# Fitting a minibinder to a DUF3806 domain

How can a small protein grip a surface that mixes greasy side chains, charged groups and exposed backbone? That is the problem posed by this site on a DUF3806 domain-containing protein from Planctomycetia. All structures and binding effects here are computed, not measured.

The target: MTMAITDGPISDEALQKIRDCARGALDDLGPEVAAEGPAGIVAAIDDIMDQVQQDPGRVAEEEGADPMVYFGALWGEQLVAALGWEWANVDLGLGDPVIGVVSPDRSLAIYPFHFLVNRLNDPGLDVTVALAFNMLVDKAIPPMPPGGYADVMVGVRRIVPRR

The starting binder, 86 residues long: MEEVLEKFLEELKKELSEEILKELGVTYEEIKELIKKLIDKFNLHEPGQLAADFFKTKNMILLTIVIYNEDTGEVKKSLTFTAERQ

This is the structural model for those sequences.
Amino acid sequence: MTMAITDGPISDEALQKIRDCARGALDDLGPEVAAEGPAGIVAAIDDIMDQVQQDPGRVAEEEGADPMVYFGALWGEQLVAALGWEWANVDLGLGDPVIGVVSPDRSLAIYPFHFLVNRLNDPGLDVTVALAFNMLVDKAIPPMPPGGYADVMVGVRRIVPRR
Amino acid sequence: MEEVLEKFLEELKKELSEEILKELGVTYEEIKELIKKLIDKFNLHEPGQLAADFFKTKNMILLTIVIYNEDTGEVKKSLTFTAERQ
């Protein structure tokens, strides 16, 4: 029997932490990037995470910073802002719920922190944060069943990588 | 370019078994020919313009091929193969 995926609200404390991390990341990107709106912000996240993937030792030298947490929070905030998605605790039936961003009909989900961790841990994978975002905005993925929580963007890859 | 394309197709083949391709209603050769036609039609000779998204669960399979303008972020065209699984 297949267990159903469900979700519930994240706590006010978790939401506040997400917003604080996203604000810090956006401040680091600067006002010119912030002025470009969600697409520009996501493009900047993609570039920075690509740099982190190629030089992870540099991140260890920045005190108190965890780029996956900060830029994952900022990326998720852009999904909320641009697509009307929302943060949720998603119960996958495998233990504790996972924080993700889900579409209104729950057809789609992105788990920004897991997405970035997987990319940072596998330099052979392009960081595809911007491509995933733009595919959702441009509706490149066909309609998915409501309530399916499909994590479709985890599999997106460039056929000819950047590197 | 040909060698990079063949390497990508070999990686795709690892995830797209013959059984999965039959479920999608497409063959490996048909996907290969489609990608070559897209490259020619849209003059895609530079990195980052062509992408694929593969997604599989016990209930469904999705393969989407995307032409993407990396400078603007625009998705120019997408082609999707899907199948429901039981």

Each variant makes one or two swaps in the template, the best design so far.

## 1. Tyr68→Val

Binder Tyr68, in the second strand, rests against target Leu131. Is the interaction likely to be reinforced by Tyr68→Val?

No, it is likely left as is, and the template stays. Valine only grazes target Leu131 and Arg158, suggesting that the ring is dispensable here.

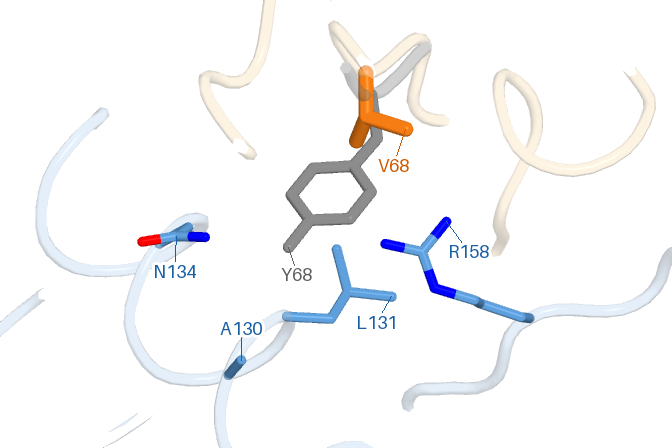
Tyr68→Val near target Leu131 and Arg158, with the old side chain gray, the new one orange and target residues blue. Dashes in these pictures mark polar contacts in a single prediction; the text goes by what most predictions agree on, which may be fewer bonds.

## 2. Phe54→His and Val66→Ile

Binder Phe54, in the first strand, brushes target Gly155, while Val66, in the second, leans on Met135. In the model, do Phe54→His and Val66→Ile tighten or loosen the complex?

They loosen it greatly, leaving no reliable placement for the binder, and are dropped. Either the more polar ring or the extra bulk could be responsible.

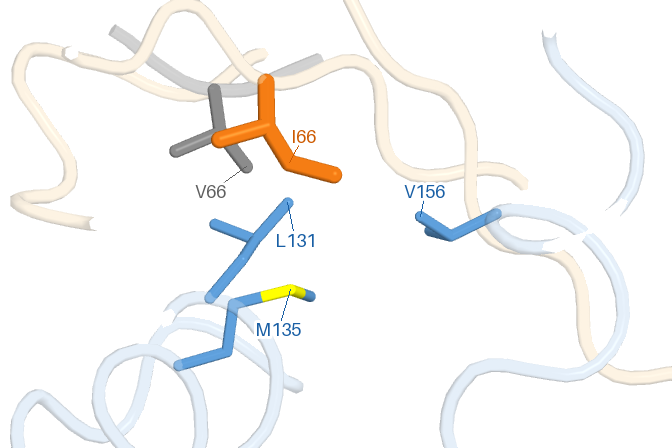
Val66→Ile with target Leu131, Met135 and Val156.

## 3. Asp53→Thr and Val66→Phe

Binder Asp53, in the first strand, lies against target Val152 and Val156, and Val66 meets Met135. Would you expect Asp53→Thr with Val66→Phe to push affinity up or down?

Down, in the prediction, so neither is kept. Threonine hydrogen-bonds to the Val152 backbone and touches Val156, while phenylalanine still meets Met135. These contacts do not explain the decline.

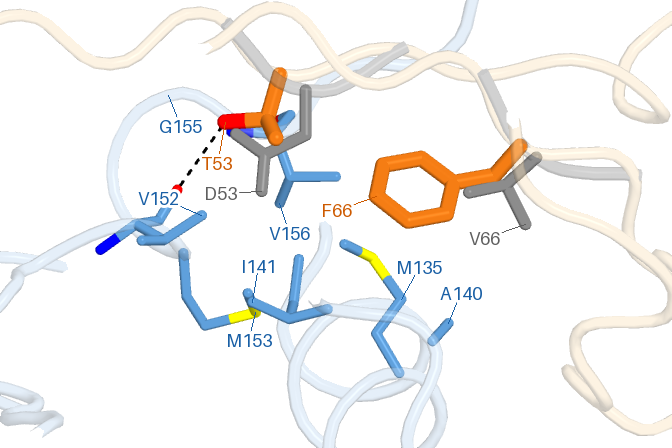
Asp53→Thr and Val66→Phe near target Met135, Val152 and Val156.

## 4. Thr80→Ser

Binder Thr80, in the third strand, sits against target Pro142. How does Thr80→Ser look for binding?

Unremarkable: predicted binding holds steady, and the template stands. Serine also reaches Pro142, so threonine's methyl group probably adds little.

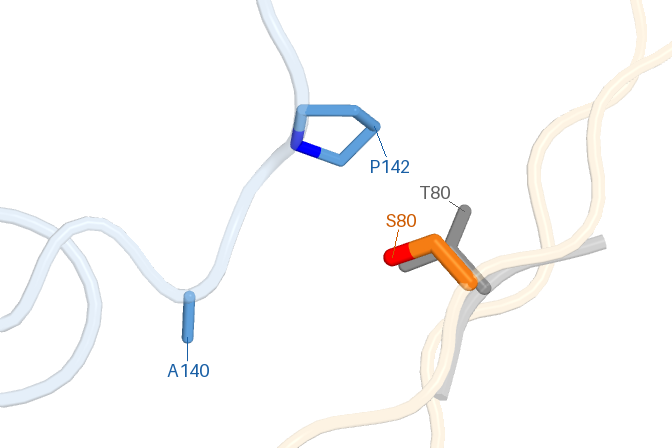
Thr80→Ser beside target Ala140 and Pro142.

## 5. Gly48→Ala

Binder Gly48, in a loop, forms a backbone hydrogen bond with target Val160. Does Gly48→Ala leave predicted binding unchanged?

Yes, essentially, and glycine stays. Alanine makes no lasting contact, and binder Leu50 loses its hold on target Ile159. New contacts from the binder's first helix to Ile159 and Val160 may compensate.

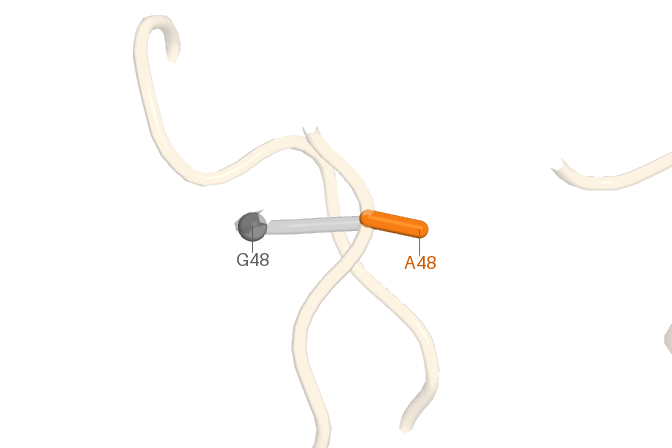
Gly48→Ala, with the old binder overlaid on the new pose and no target residue near enough to draw.

## 6. Tyr68→Arg

Binder Tyr68 still lies on target Leu131. Is Tyr68→Arg likely to strengthen the interaction?

No, it is likely undermined severely, and the swap is discarded. The model finds no convincing arrangement. Since valine is tolerated, the trouble may be a positive charge beside greasy Leu131 and the target's own Arg158.

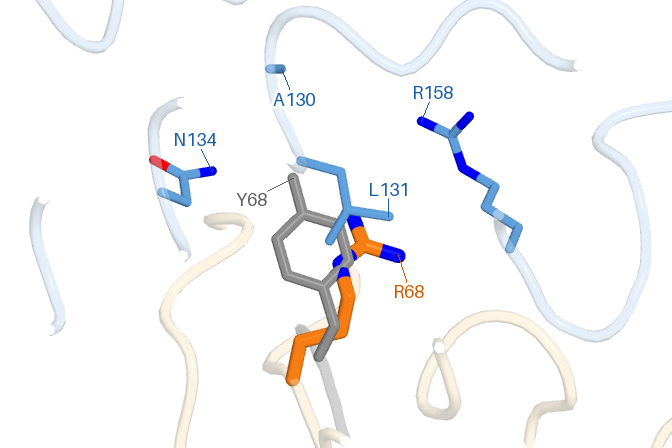
Tyr68→Arg with target Leu131, Asn134 and Arg158.

## 7. Ala51→Phe

Binder Ala51, in the first strand, lightly touches target Leu131 and the stretch from Arg157 to Ile159. Does Ala51→Phe tighten or loosen the modelled complex?

It loosens it drastically, so alanine remains. No dependable binding geometry emerges. A ring probably cannot fit where the binder's strand runs so close to the target.

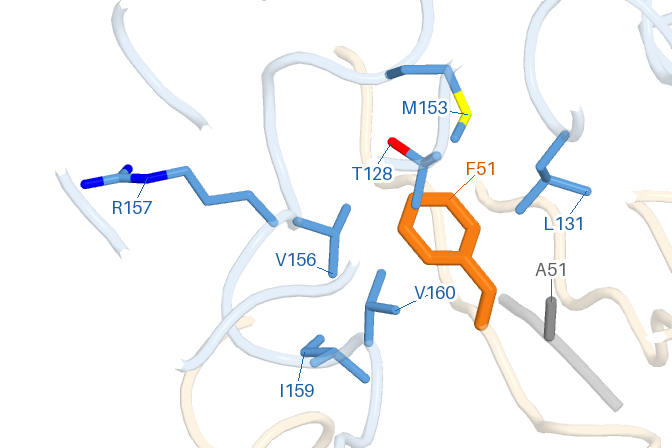
Ala51→Phe among target Leu131, Val156, Arg157 and Ile159.

## 8. Ile35→Lys

Binder Ile35, in the third helix, just reaches target Ile159. Which way do you think Ile35→Lys moves affinity?

Predicted affinity falls steeply, and the swap is set aside. The binder's position becomes uncertain. So faint a contact hardly explains this, but lysine may disturb the binder's own hydrophobic packing.

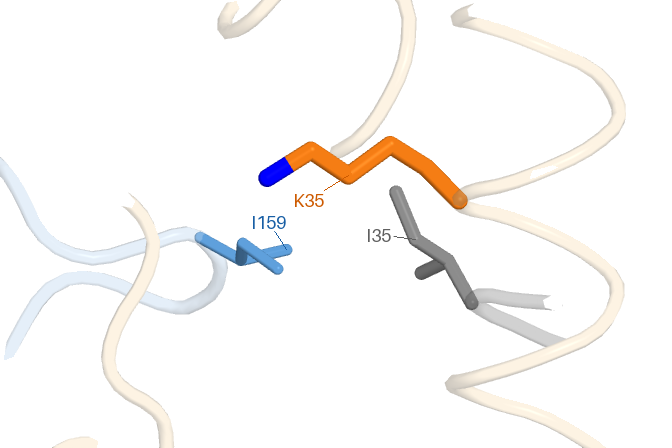
Ile35→Lys near target Ile159.

## 9. Leu62→Thr and Tyr68→Met

In the binder's second strand, Leu62 covers target Pro142 and Met144, and Tyr68 meets Leu131. How do Leu62→Thr and Tyr68→Met look for binding?

Poor: modelled binding deteriorates, and the template is retained. Methionine touches Leu131 and Arg158, while threonine keeps Pro142 but misses Met144. Reduced hydrophobic cover could be the cost, though neither swap is tested alone.

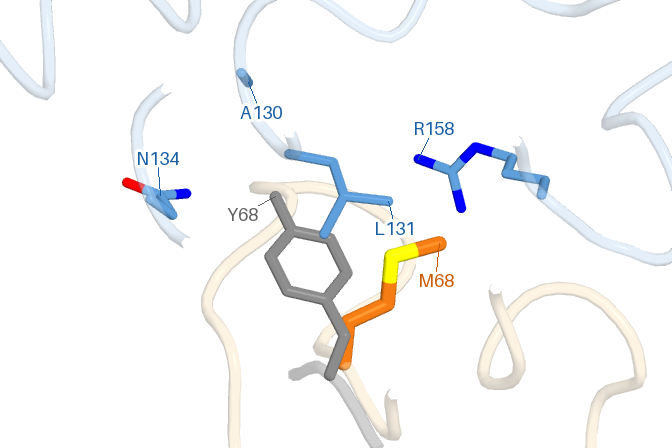
Tyr68→Met beside target Leu131 and Arg158.

## 10. Glu11→Gly and Leu16→Tyr

Neither binder Glu11, in the first helix, nor Leu16, in the following loop, touches the target consistently. Do Glu11→Gly and Leu16→Tyr leave binding unchanged?

No, predicted binding goes up, and both enter the template. Tyrosine settles against target Ile159, which glycine skims and binder Glu15 now also touches. Binder Leu50 gains a backbone hydrogen bond with target Val160. Better enclosure of Ile159 may explain the gain, but the credit belongs to the pair.

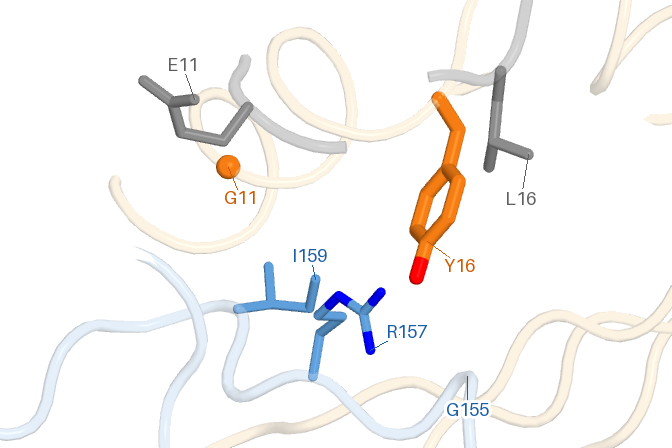
Leu16→Tyr and Glu11→Gly near target Arg157 and Ile159, with the old binder overlaid on the new pose.

## 11. Gln49→Met and Ala52→Trp

In the binder's first strand, Gln49 grazes target Val160 and Pro161, while Ala52 pairs with the Arg157 backbone and touches Ile159. Are Gln49→Met and Ala52→Trp likely to reinforce the interaction?

No, they likely weaken it badly, and both are left behind. Methionine meets Val160, and tryptophan keeps the backbone bond while lying on Arg157 and Ile159. However, binder Glu15 and Tyr16 lose Ile159, and Leu50 loses its bond to Val160. The large ring may be displacing its neighbours, though methionine could contribute.

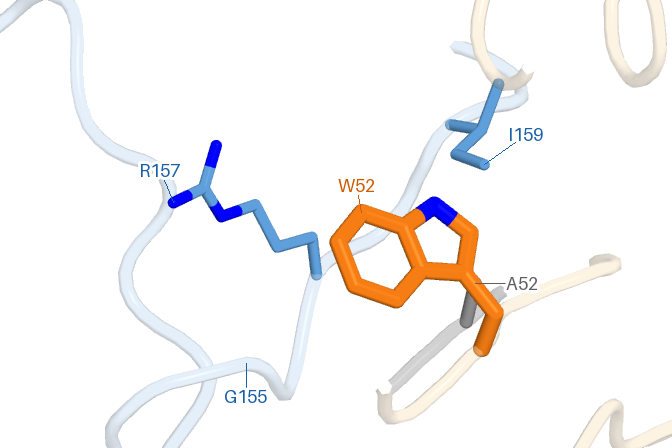
Ala52→Trp with target Arg157 and Ile159.

## 12. Asp53→Ala

In this template, binder Asp53 presses against target Met135, Val152 and Val156. In the model, does Asp53→Ala tighten or loosen the complex?

It tightens it, and alanine joins the template. The new methyl group meets target Ile141. Elsewhere, binder Ala51 settles on Leu131 and binder Glu70 forms a salt bridge with Arg162. Removing a carboxylate from greasy surroundings probably spares the cost of stripping away its water. Threonine also removes that charge, but its partner swap in variant 3 may mask any benefit.

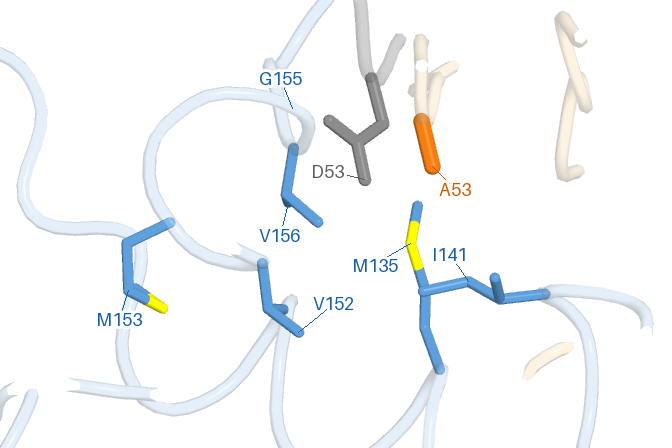
Asp53→Ala among target Met135, Ile141, Val152 and Val156.

## 13. Ala52→Pro

Binder Ala52 still bonds to the backbone of target Arg157 and touches Ile159. Would you expect Ala52→Pro to raise or lower affinity?

The prediction drops sharply, so alanine stays. Proline keeps both contacts, but binder Leu50 loses its backbone bonds to Ile159 and Val160, and Tyr16 leaves Ile159. Rigid and lacking an amide hydrogen, proline probably distorts the strand pairing.

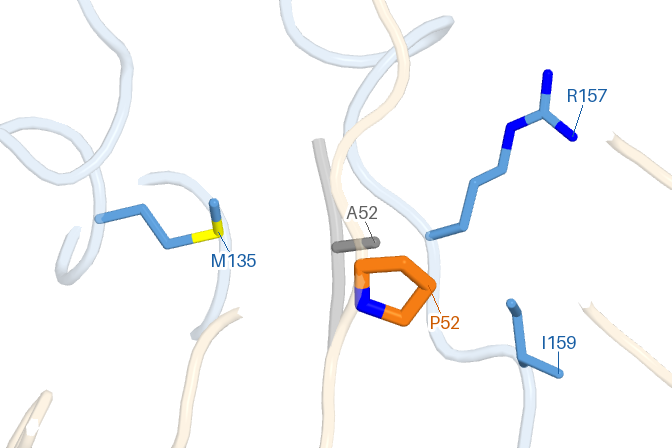
Ala52→Pro near target Arg157 and Ile159.

## 14. Met60→Lys

Binder Met60, in the second strand, lies on target Met144 and Pro145. How does Met60→Lys look for binding?

Much the same in the model, and the template is unaltered. Lysine trades those contacts for a hydrogen bond to the backbone of target Pro143, perhaps an even exchange.

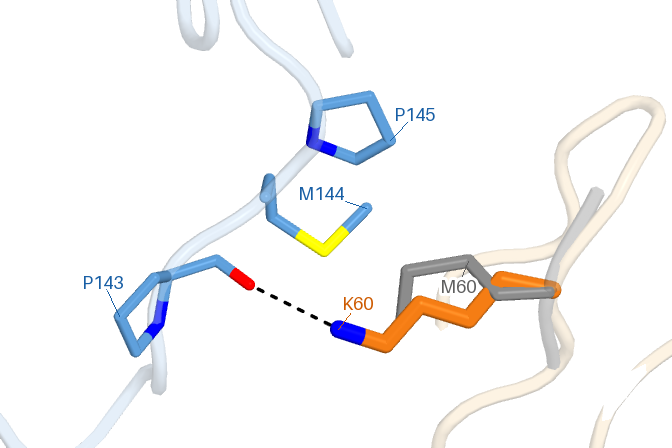
Met60→Lys beside target Pro143, Met144 and Pro145.

## 15. Gly11→Glu and Gly73→Ser

Binder Gly11 skims target Ile159, and the backbone of Gly73, in the third strand, hydrogen-bonds to Asn134. Do Gly11→Glu and Gly73→Ser leave binding unchanged?

No, computed binding goes down, and both glycines remain. Glutamate touches Ile159 and Pro161, while serine keeps the Asn134 bond and adds Ala130 and Leu131. Yet binder Phe54 loses its backbone bond to target Gly155, and Ala51 leaves Leu131. Either added side chain might nudge the binder out of position.

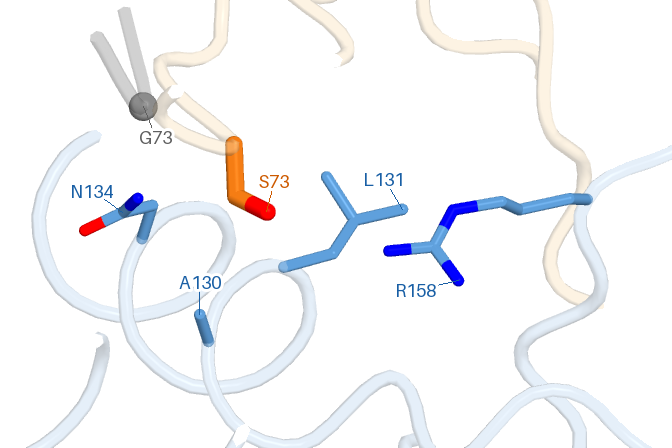
Gly73→Ser near target Ala130, Leu131 and Asn134.

## What the target asks of a binder

The best design comes from variant 12. It carries Glu11→Gly, Leu16→Tyr and Asp53→Ala, and is predicted to bind far better than the start.

Its sequence: MEEVLEKFLEGLKKEYSEEILKELGVTYEEIKELIKKLIDKFNLHEPGQLAAAFFKTKNMILLTIVIYNEDTGEVKKSLTFTAERQ

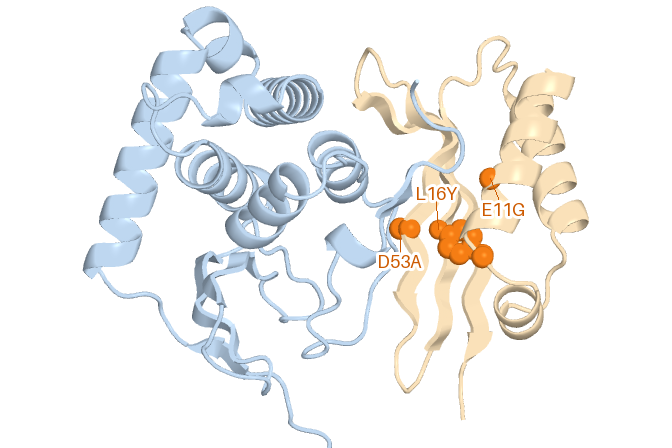
The final complex, with the target pale blue, the binder pale orange and side chains that differ from the start as orange spheres.

The predictions favor an intact strand pairing, with binder Leu50, Ala52 and Phe54 bonding to the target backbone between Gly155 and Val160. Small, nonpolar side chains suit binder positions 51 to 53. Around them, binder Phe8 and Tyr16 cover target Ile159, Phe55 spans Ile141, Met144 and Val152, Leu62 meets Pro142, and Val66 and Val75 meet Met135. Binder Glu15 and Glu70 supply negative charge for the target's arginines.

The models tolerate alanine at binder position 48, lysine at 60, valine at 68 and serine at 80. They disfavor a bulky ring at 51, proline at 52, aspartate at 53 and positive charge at 35 or 68. Paired swaps also suggest, less firmly, avoiding extra bulk at 52 and 66 and keeping leucine at 62 and glycine at 11 and 73.